A minibinder against an archaeal HEPN domain protein

The binder covered a mostly helical, lysine- and arginine-rich surface of a HEPN domain-containing protein from a Candidatus Aenigmatarchaeota archaeon. All structures and outcomes here were computed, and none was measured.

Target: MRCLLPNLSCEGYKGERMKKPEGELKEEVEKWIEKAEGDLSDAEFTFKNKRFSLSAFLSHQAAEKALKALYILKFKRLWKIHDLEKLCLTINANRSIIKISKKLNPHYIETRYPTETEYTEEIAKEALENSRKVVEWAKRKLKRLKEK

Starting binder: QDILEKLSIAELKFVLRMAKLFLKISKDDDDDNEKISDEIDAAYAKFDKDNPGGGKGGIDNEDLFMYVNQMRILSRKELKAIIKRIEKLLKQKQ

Predicted complex (target, then binder):
């Protein structure tokens, strides 16, 4: 099937989606944010202990969980996807958030495989800073959606 | 062949509105204008409310919304080109 827009791929939108009952949605969203905050805390801890590869991976995971909380609130479904750019696009994030989330994508793949090169403090620090921004943005957006 | 050609008139009108909103929010800001962002979210909610079960083009609303959001990363030139194409398709179908 050709993509709706000529310059973008539709393949990344094919992940498994599972409908959720509305009564469980608010509790589920809160659980996803709590897990995101936990992963961010663990990313900070592992960074301080010079576990830079693990810190970068956890930075990706924290952002992923925060973005999925927004997706679940908006679409009432869980999407089994790890591409943060696609998550951001579906939840209508601004360009800054899309850009920094996309920069986290390699840390999901490259930290899990033996072929990756050395993860430096600078790489892990950037990942951690980007993850903080995404998680904070997601929390602010969730508050605004709850007020409506 | 093109997914736009498969959309209903209602779906094409929605995509046109969204493209214009994305063009509007893409000016000088980090496309983070809260008023326009809320208008985008409201347009999704309204289309979903007005078209339960879909806009009759064979795509469900969630998939339509996900595909439409790809316009968020297009350049202003690309958005203008998409708008012109949708307007042409609407003329052909109406």
């Amino acid at each position: 099937m050709r993509c709706l827009l000529p310059n973008l791929s539709c393949e990344g939108y094919k992940g498994e989606r599972m409908k959720k009952p509305e009564g469980e949605l608010k509790e589920e969203v809160e659980k996803w944010i709590e897990k995101a905050e936990g992963d961010l805390s663990d990313a900070e801890f592992t960074f301080k202990n010079k576990r830079f590869s693990l810190s970068a991976f956890l930075s990706h995971q924290a952002a992923e969980k925060a973005l999925k909380a927004l997706y679940i609130l908006k679409f009432k479904r869980l999407w089994k996807i790890h591409d943060l750019e696609k998550l951001c696009l579906t939840i209508n994030a601004n360009r800054s958030i899309i850009k920094i989330s996309k920069k986290l994508n390699p840390h999901y793949i490259e930290t899990r495989y033996p072929t990756e090169t050395e993860y430096t403090e600078e790489i892990a620090k950037e990942a951690l800073e980007n993850s903080r921004k995404v998680v904070e943005w997601a929390k602010r957006k969730l508050k605004r959606l709850k007020e409506k | 062949q093109d997914i736009l050609e498969k959309l209903s008139i209602a779906e094409l009108k929605f995509v046109l509105r969204m493209a214009k909103l994305f063009l509007k929010i893409s000016k000088d800001d980090d496309d983070d204008n809260e008023k326009i962002s809320d208008e985008i979210d409201a347009a999704y909610a309204k289309f979903d409310k007005d078209n339960p079960g879909g806009g009759k083009g064979g795509i469900d609303n969630e998939d339509l919304f996900m595909y439409v959001n790809q316009m968020r990363i297009l350049s202003r030139k690309e958005l203008k080109a998409i708008i012109k194409r949708i307007e042409k398709l609407l003329k052909q179908k109406q």

Each trial made one or more swaps in the template, meaning the best design so far, and was compared with it.

Trial 1, D38S, made the binder far less likely to bind, by the model. In binder helix 2, D38 had formed salt bridges with target R144 and K148. Serine is short and uncharged, so losing those bridges was the likely cause, though no reliable pose remained to inspect.

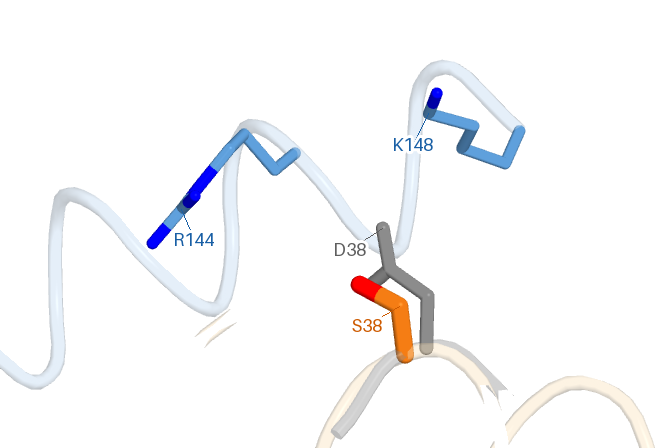
D38S near target R144 and K148, with the old side chain gray, the new one orange and target residues blue. In every panel, a dashed line is a polar contact in that particular model; some don't hold up in repeat predictions, and the text doesn't count them.

Trial 2 paired D41S with N69Q, and computed binding went down sharply. D41, in helix 2, had bridged target K74 and K141 and hydrogen-bonded to N92. N69, in helix 3, had lain against target L89 and T90 and hydrogen-bonded to their backbone. Removing the charge or lengthening the amide could each have hurt, and the model could not place this binder with any certainty.

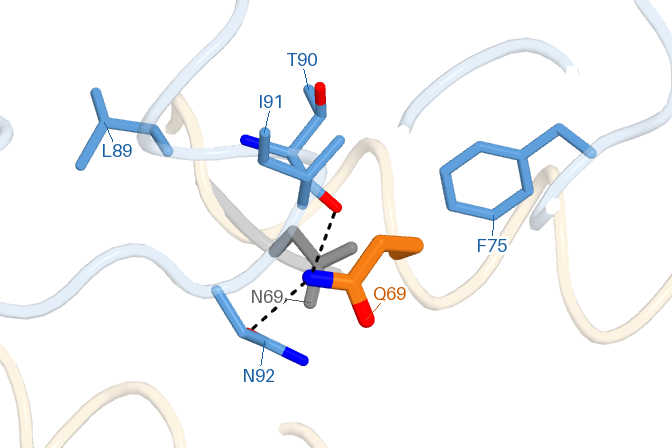
N69Q beside target F75, L89, T90, I91 and N92.

In trial 3, D41E was predicted to impair binding. Glutamate kept the links to target K74 and N92 but lost K141, as did binder S37. Together with trial 2, this suggested that the site needed aspartate's short reach as well as its charge.

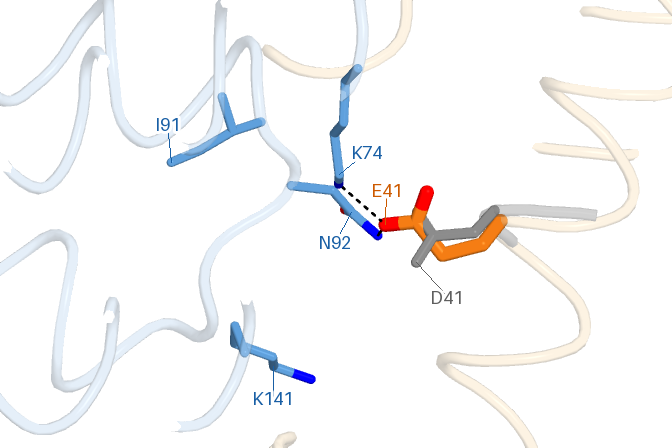
D41E with target K74, I91, N92 and K141.

With D30N in trial 4, predicted binding was essentially unchanged. This loop aspartate had only grazed target N94 and S96. Asparagine made a backbone hydrogen bond with N94, but that was apparently worth little, and the swap was not kept.

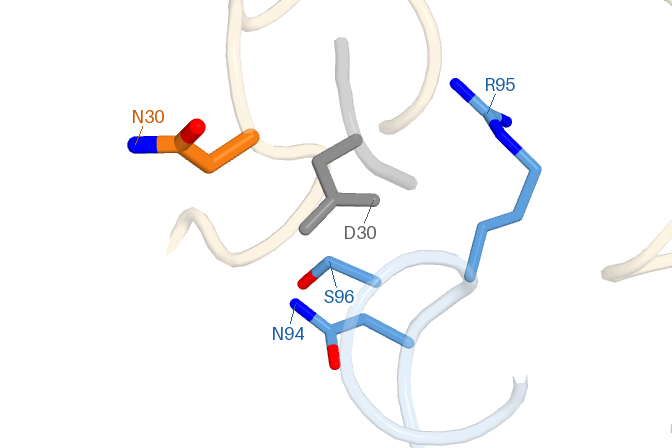
D30N near target N94, R95 and S96.

Trial 5 tried E34R, and predicted binding was reduced. A helix 2 salt bridge to target R144 gave way to two positive charges side by side, which probably repelled each other. Binder D31 also lost its hold on target R95.

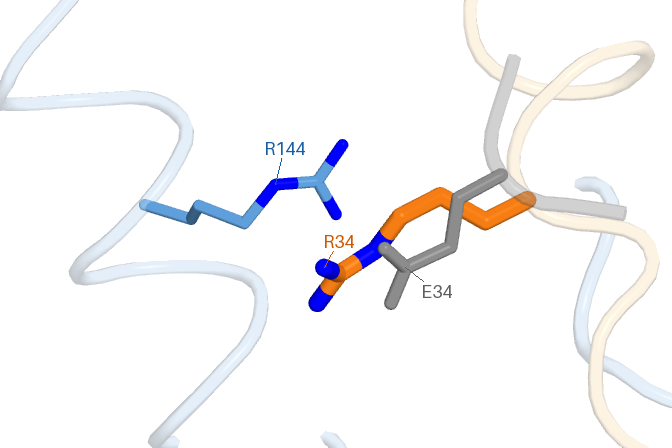
E34R and target R144.

I3V, in trial 6, left computed binding about level. Near the binder's N terminus, I3 had rested against target M1, whereas the smaller valine found no lasting partner. That contact seemed dispensable, and the starting design remained the template.

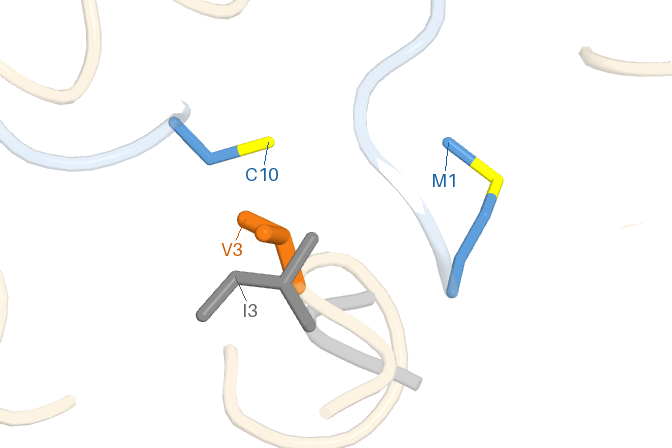
I3V near target M1 and C10, with the old binder overlaid on the new pose.

Trial 7 combined M18R and M66R, which were predicted to improve binding greatly. Position 18, in helix 1, had no stable target contact before or after. In helix 3, M66 had packed against target Y13, R17 and T90. Arginine, with its long stem and polar tip, lay along L89 and T90 and hydrogen-bonded to T90, despite the positive K14 nearby.

The binder also shifted: E34 gained a salt bridge to target R140, S37 made a backbone hydrogen bond with N92, and D38 settled against R144. Position 66 was the more obvious explanation, but neither swap was tested alone. Both entered the template.

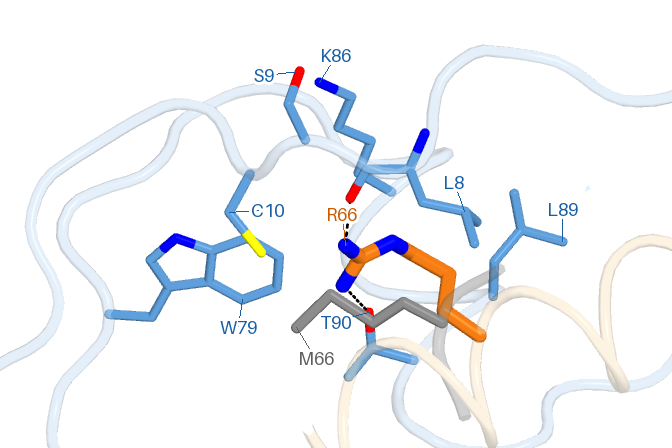
M66R among target L8, S9, C10, W79, K86, L89 and T90, with the old binder overlaid on the new pose.

After K6Q and D48E in trial 8, computed binding went down. Neither the loop position 6 nor the helix 2 position 48 steadily touched the target in either form. Binder F65 came away from target F75, and R66 from L89, but the contacts did not reveal why.

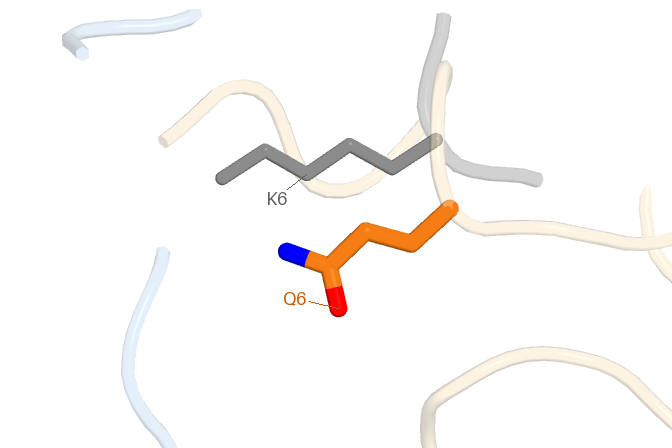
K6Q, with no target residue close enough to draw.

In trial 9, R85E made no real difference to predicted binding. Neither side chain at this helix 4 position had a lasting target contact, which probably explained why a charge reversal was tolerated. The template kept R85.

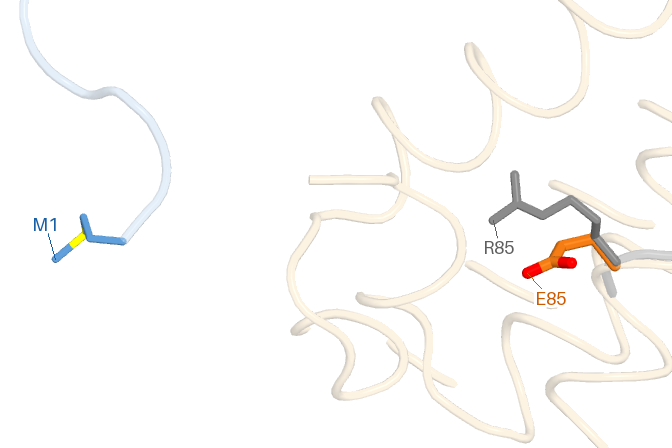
R85E and target M1.

Trial 10 brought R66E and E78H, and the binder was less likely to bind, by the model. E66 looked attractive, forming salt bridges with target K14 and R77, hydrogen-bonding to Y71 and touching F75. However, it gave up arginine's contacts with L89 and T90, and its new partners were already served by binder E62, so it may have added little. Position 78, in helix 4, stayed off the interface, though its swap could have contributed.

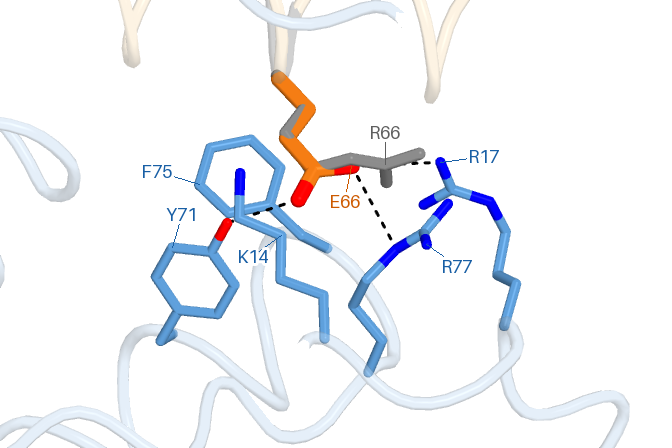
R66E with target K14, R17, Y71, F75 and R77, with the old binder overlaid on the new pose.

S37D and I40N, both in helix 2, made up trial 11, and predicted binding was greatly reduced. D37 retained the backbone hydrogen bond with target N92, but traded serine's bond to K141 for one to N94. I40 had packed against N92, which the polar asparagine hardly reached. Either loss could have mattered, and simply adding an acid near K141 had produced no salt bridge.

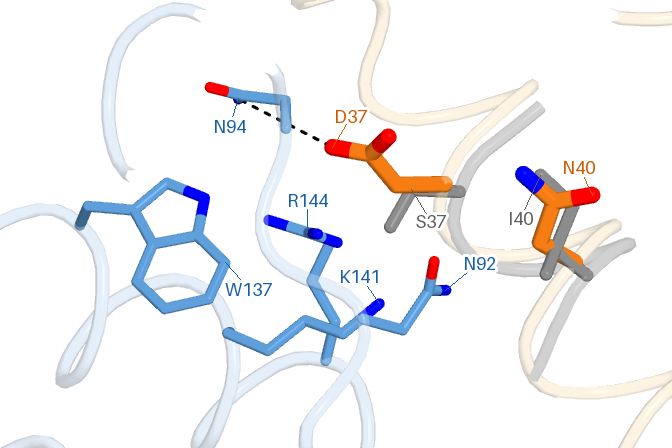
S37D and I40N near target N92, N94, W137, K141 and R144.

Trial 12 introduced G55E and E62P, and computed binding went down. Loop position 55 had no regular target partner either way. E62 had bridged target K14 and R77, hydrogen-bonded to Y71 and packed against F75 and T90. Proline retained none of this and may have disturbed helix 3. The binder moved, losing the E34 bridge to target R140 and the S37 and I40 contacts with N92.

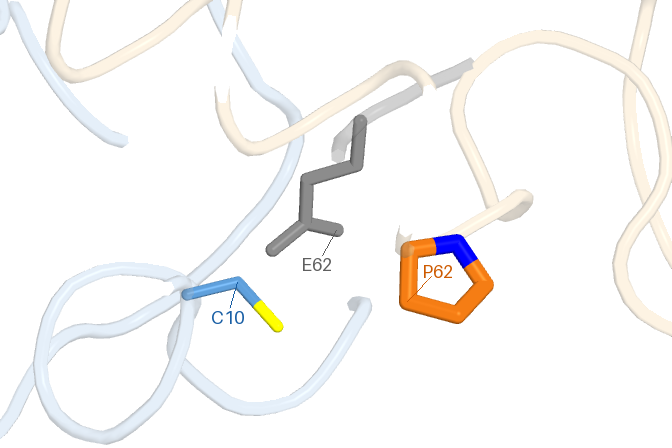
E62P near target C10, with the old binder overlaid on the new pose.

In trial 13, R66M with R72A was predicted to impair binding severely. Methionine touched target M1 and T90 but lacked arginine's hydrogen bond. R72, also in helix 3, had hydrogen-bonded to target N92 and the A93 backbone and lain against N94, while alanine only brushed R95 and I98. The pose changed, and binder E62 lost target K14. Both arginines were plausible anchors, but their effects could not be separated.

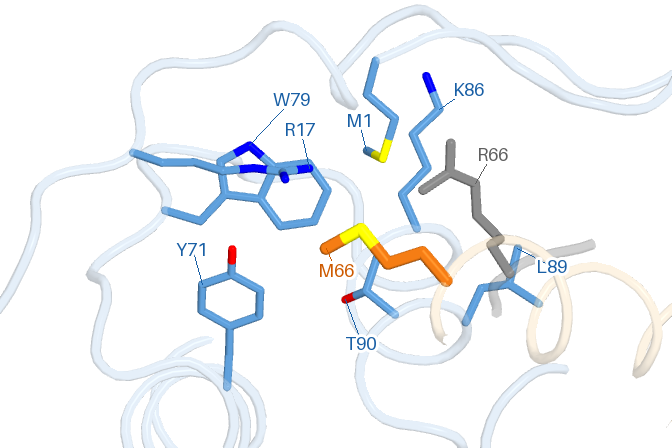
R66M among target M1, R17, Y71, W79, K86, L89 and T90.

Trial 14 was I73L, and predicted binding was improved. At the end of helix 3, isoleucine had only skimmed target E85, R95 and I98 in the template, whereas leucine packed against I98. Leucine branches farther from the backbone, which probably suited this hydrophobic contact better. The swap joined the template.

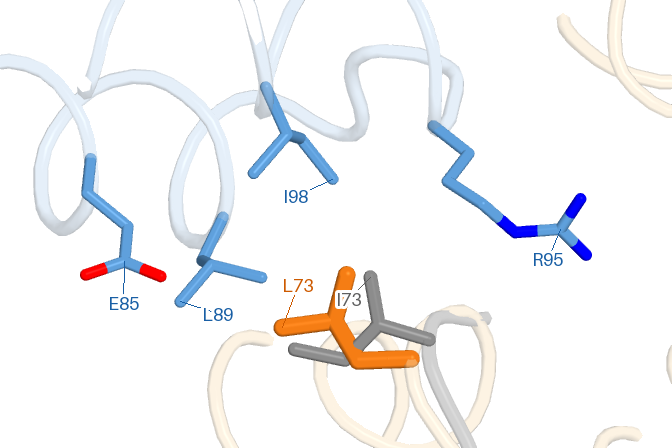
I73L with target E85, L89, R95 and I98.

With F65A and I82L in trial 15, computed binding went down. In helix 3, F65 had rested its ring against target F75, while alanine made only glancing contact with L89 and T90. Position 82, in helix 4, went from no stable contact to just grazing target L4, and binder L73 slipped off target I98. The missing ring was the likelier cause, though it was not isolated.

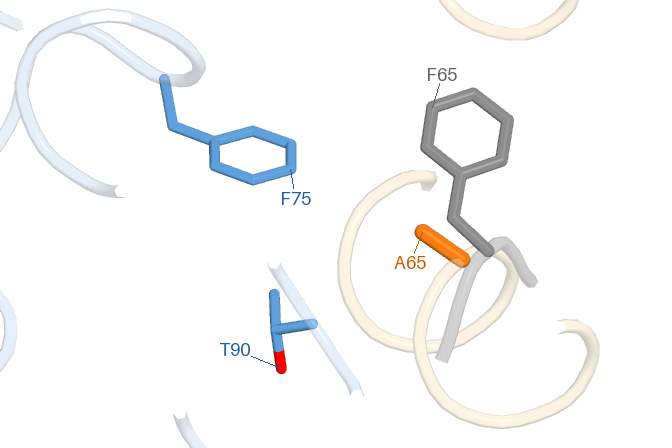
F65A near target F75 and T90.

The best design came from trial 14 and carried M18R, M66R and I73L. By the model, it was far more likely to bind than the starting design, and its interface was predicted with confidence.

Final binder: QDILEKLSIAELKFVLRRAKLFLKISKDDDDDNEKISDEIDAAYAKFDKDNPGGGKGGIDNEDLFRYVNQMRLLSRKELKAIIKRIEKLLKQKQ

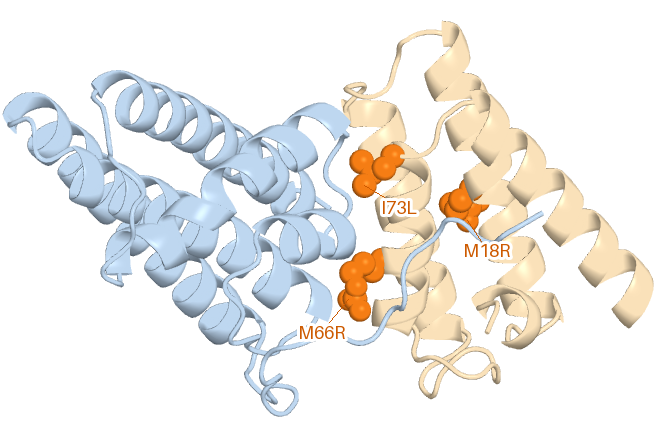
The final complex, with the target pale blue, the binder pale orange and side chains that differ from the start as orange spheres.

The predictions favored an acidic face on binder helix 2: E34 for target R140 and R144, D38 for R144 and K148, and the short D41 between K74 and K141. On less direct evidence, they favored a small S37 for target K141 and a hydrophobic I40 against N92.

On helix 3, they most clearly favored leucine at 73 against target I98. Paired swaps also pointed to an acidic E62 for target K14 and Y71, an aromatic F65 against F75, R66 and the short amide N69 along L89 and T90, and R72 for N92 and A93. They argued against removing, reversing or lengthening the helix 2 acids, putting proline at 62, trimming F65 or R72, and adding acids merely because a target lysine lay nearby.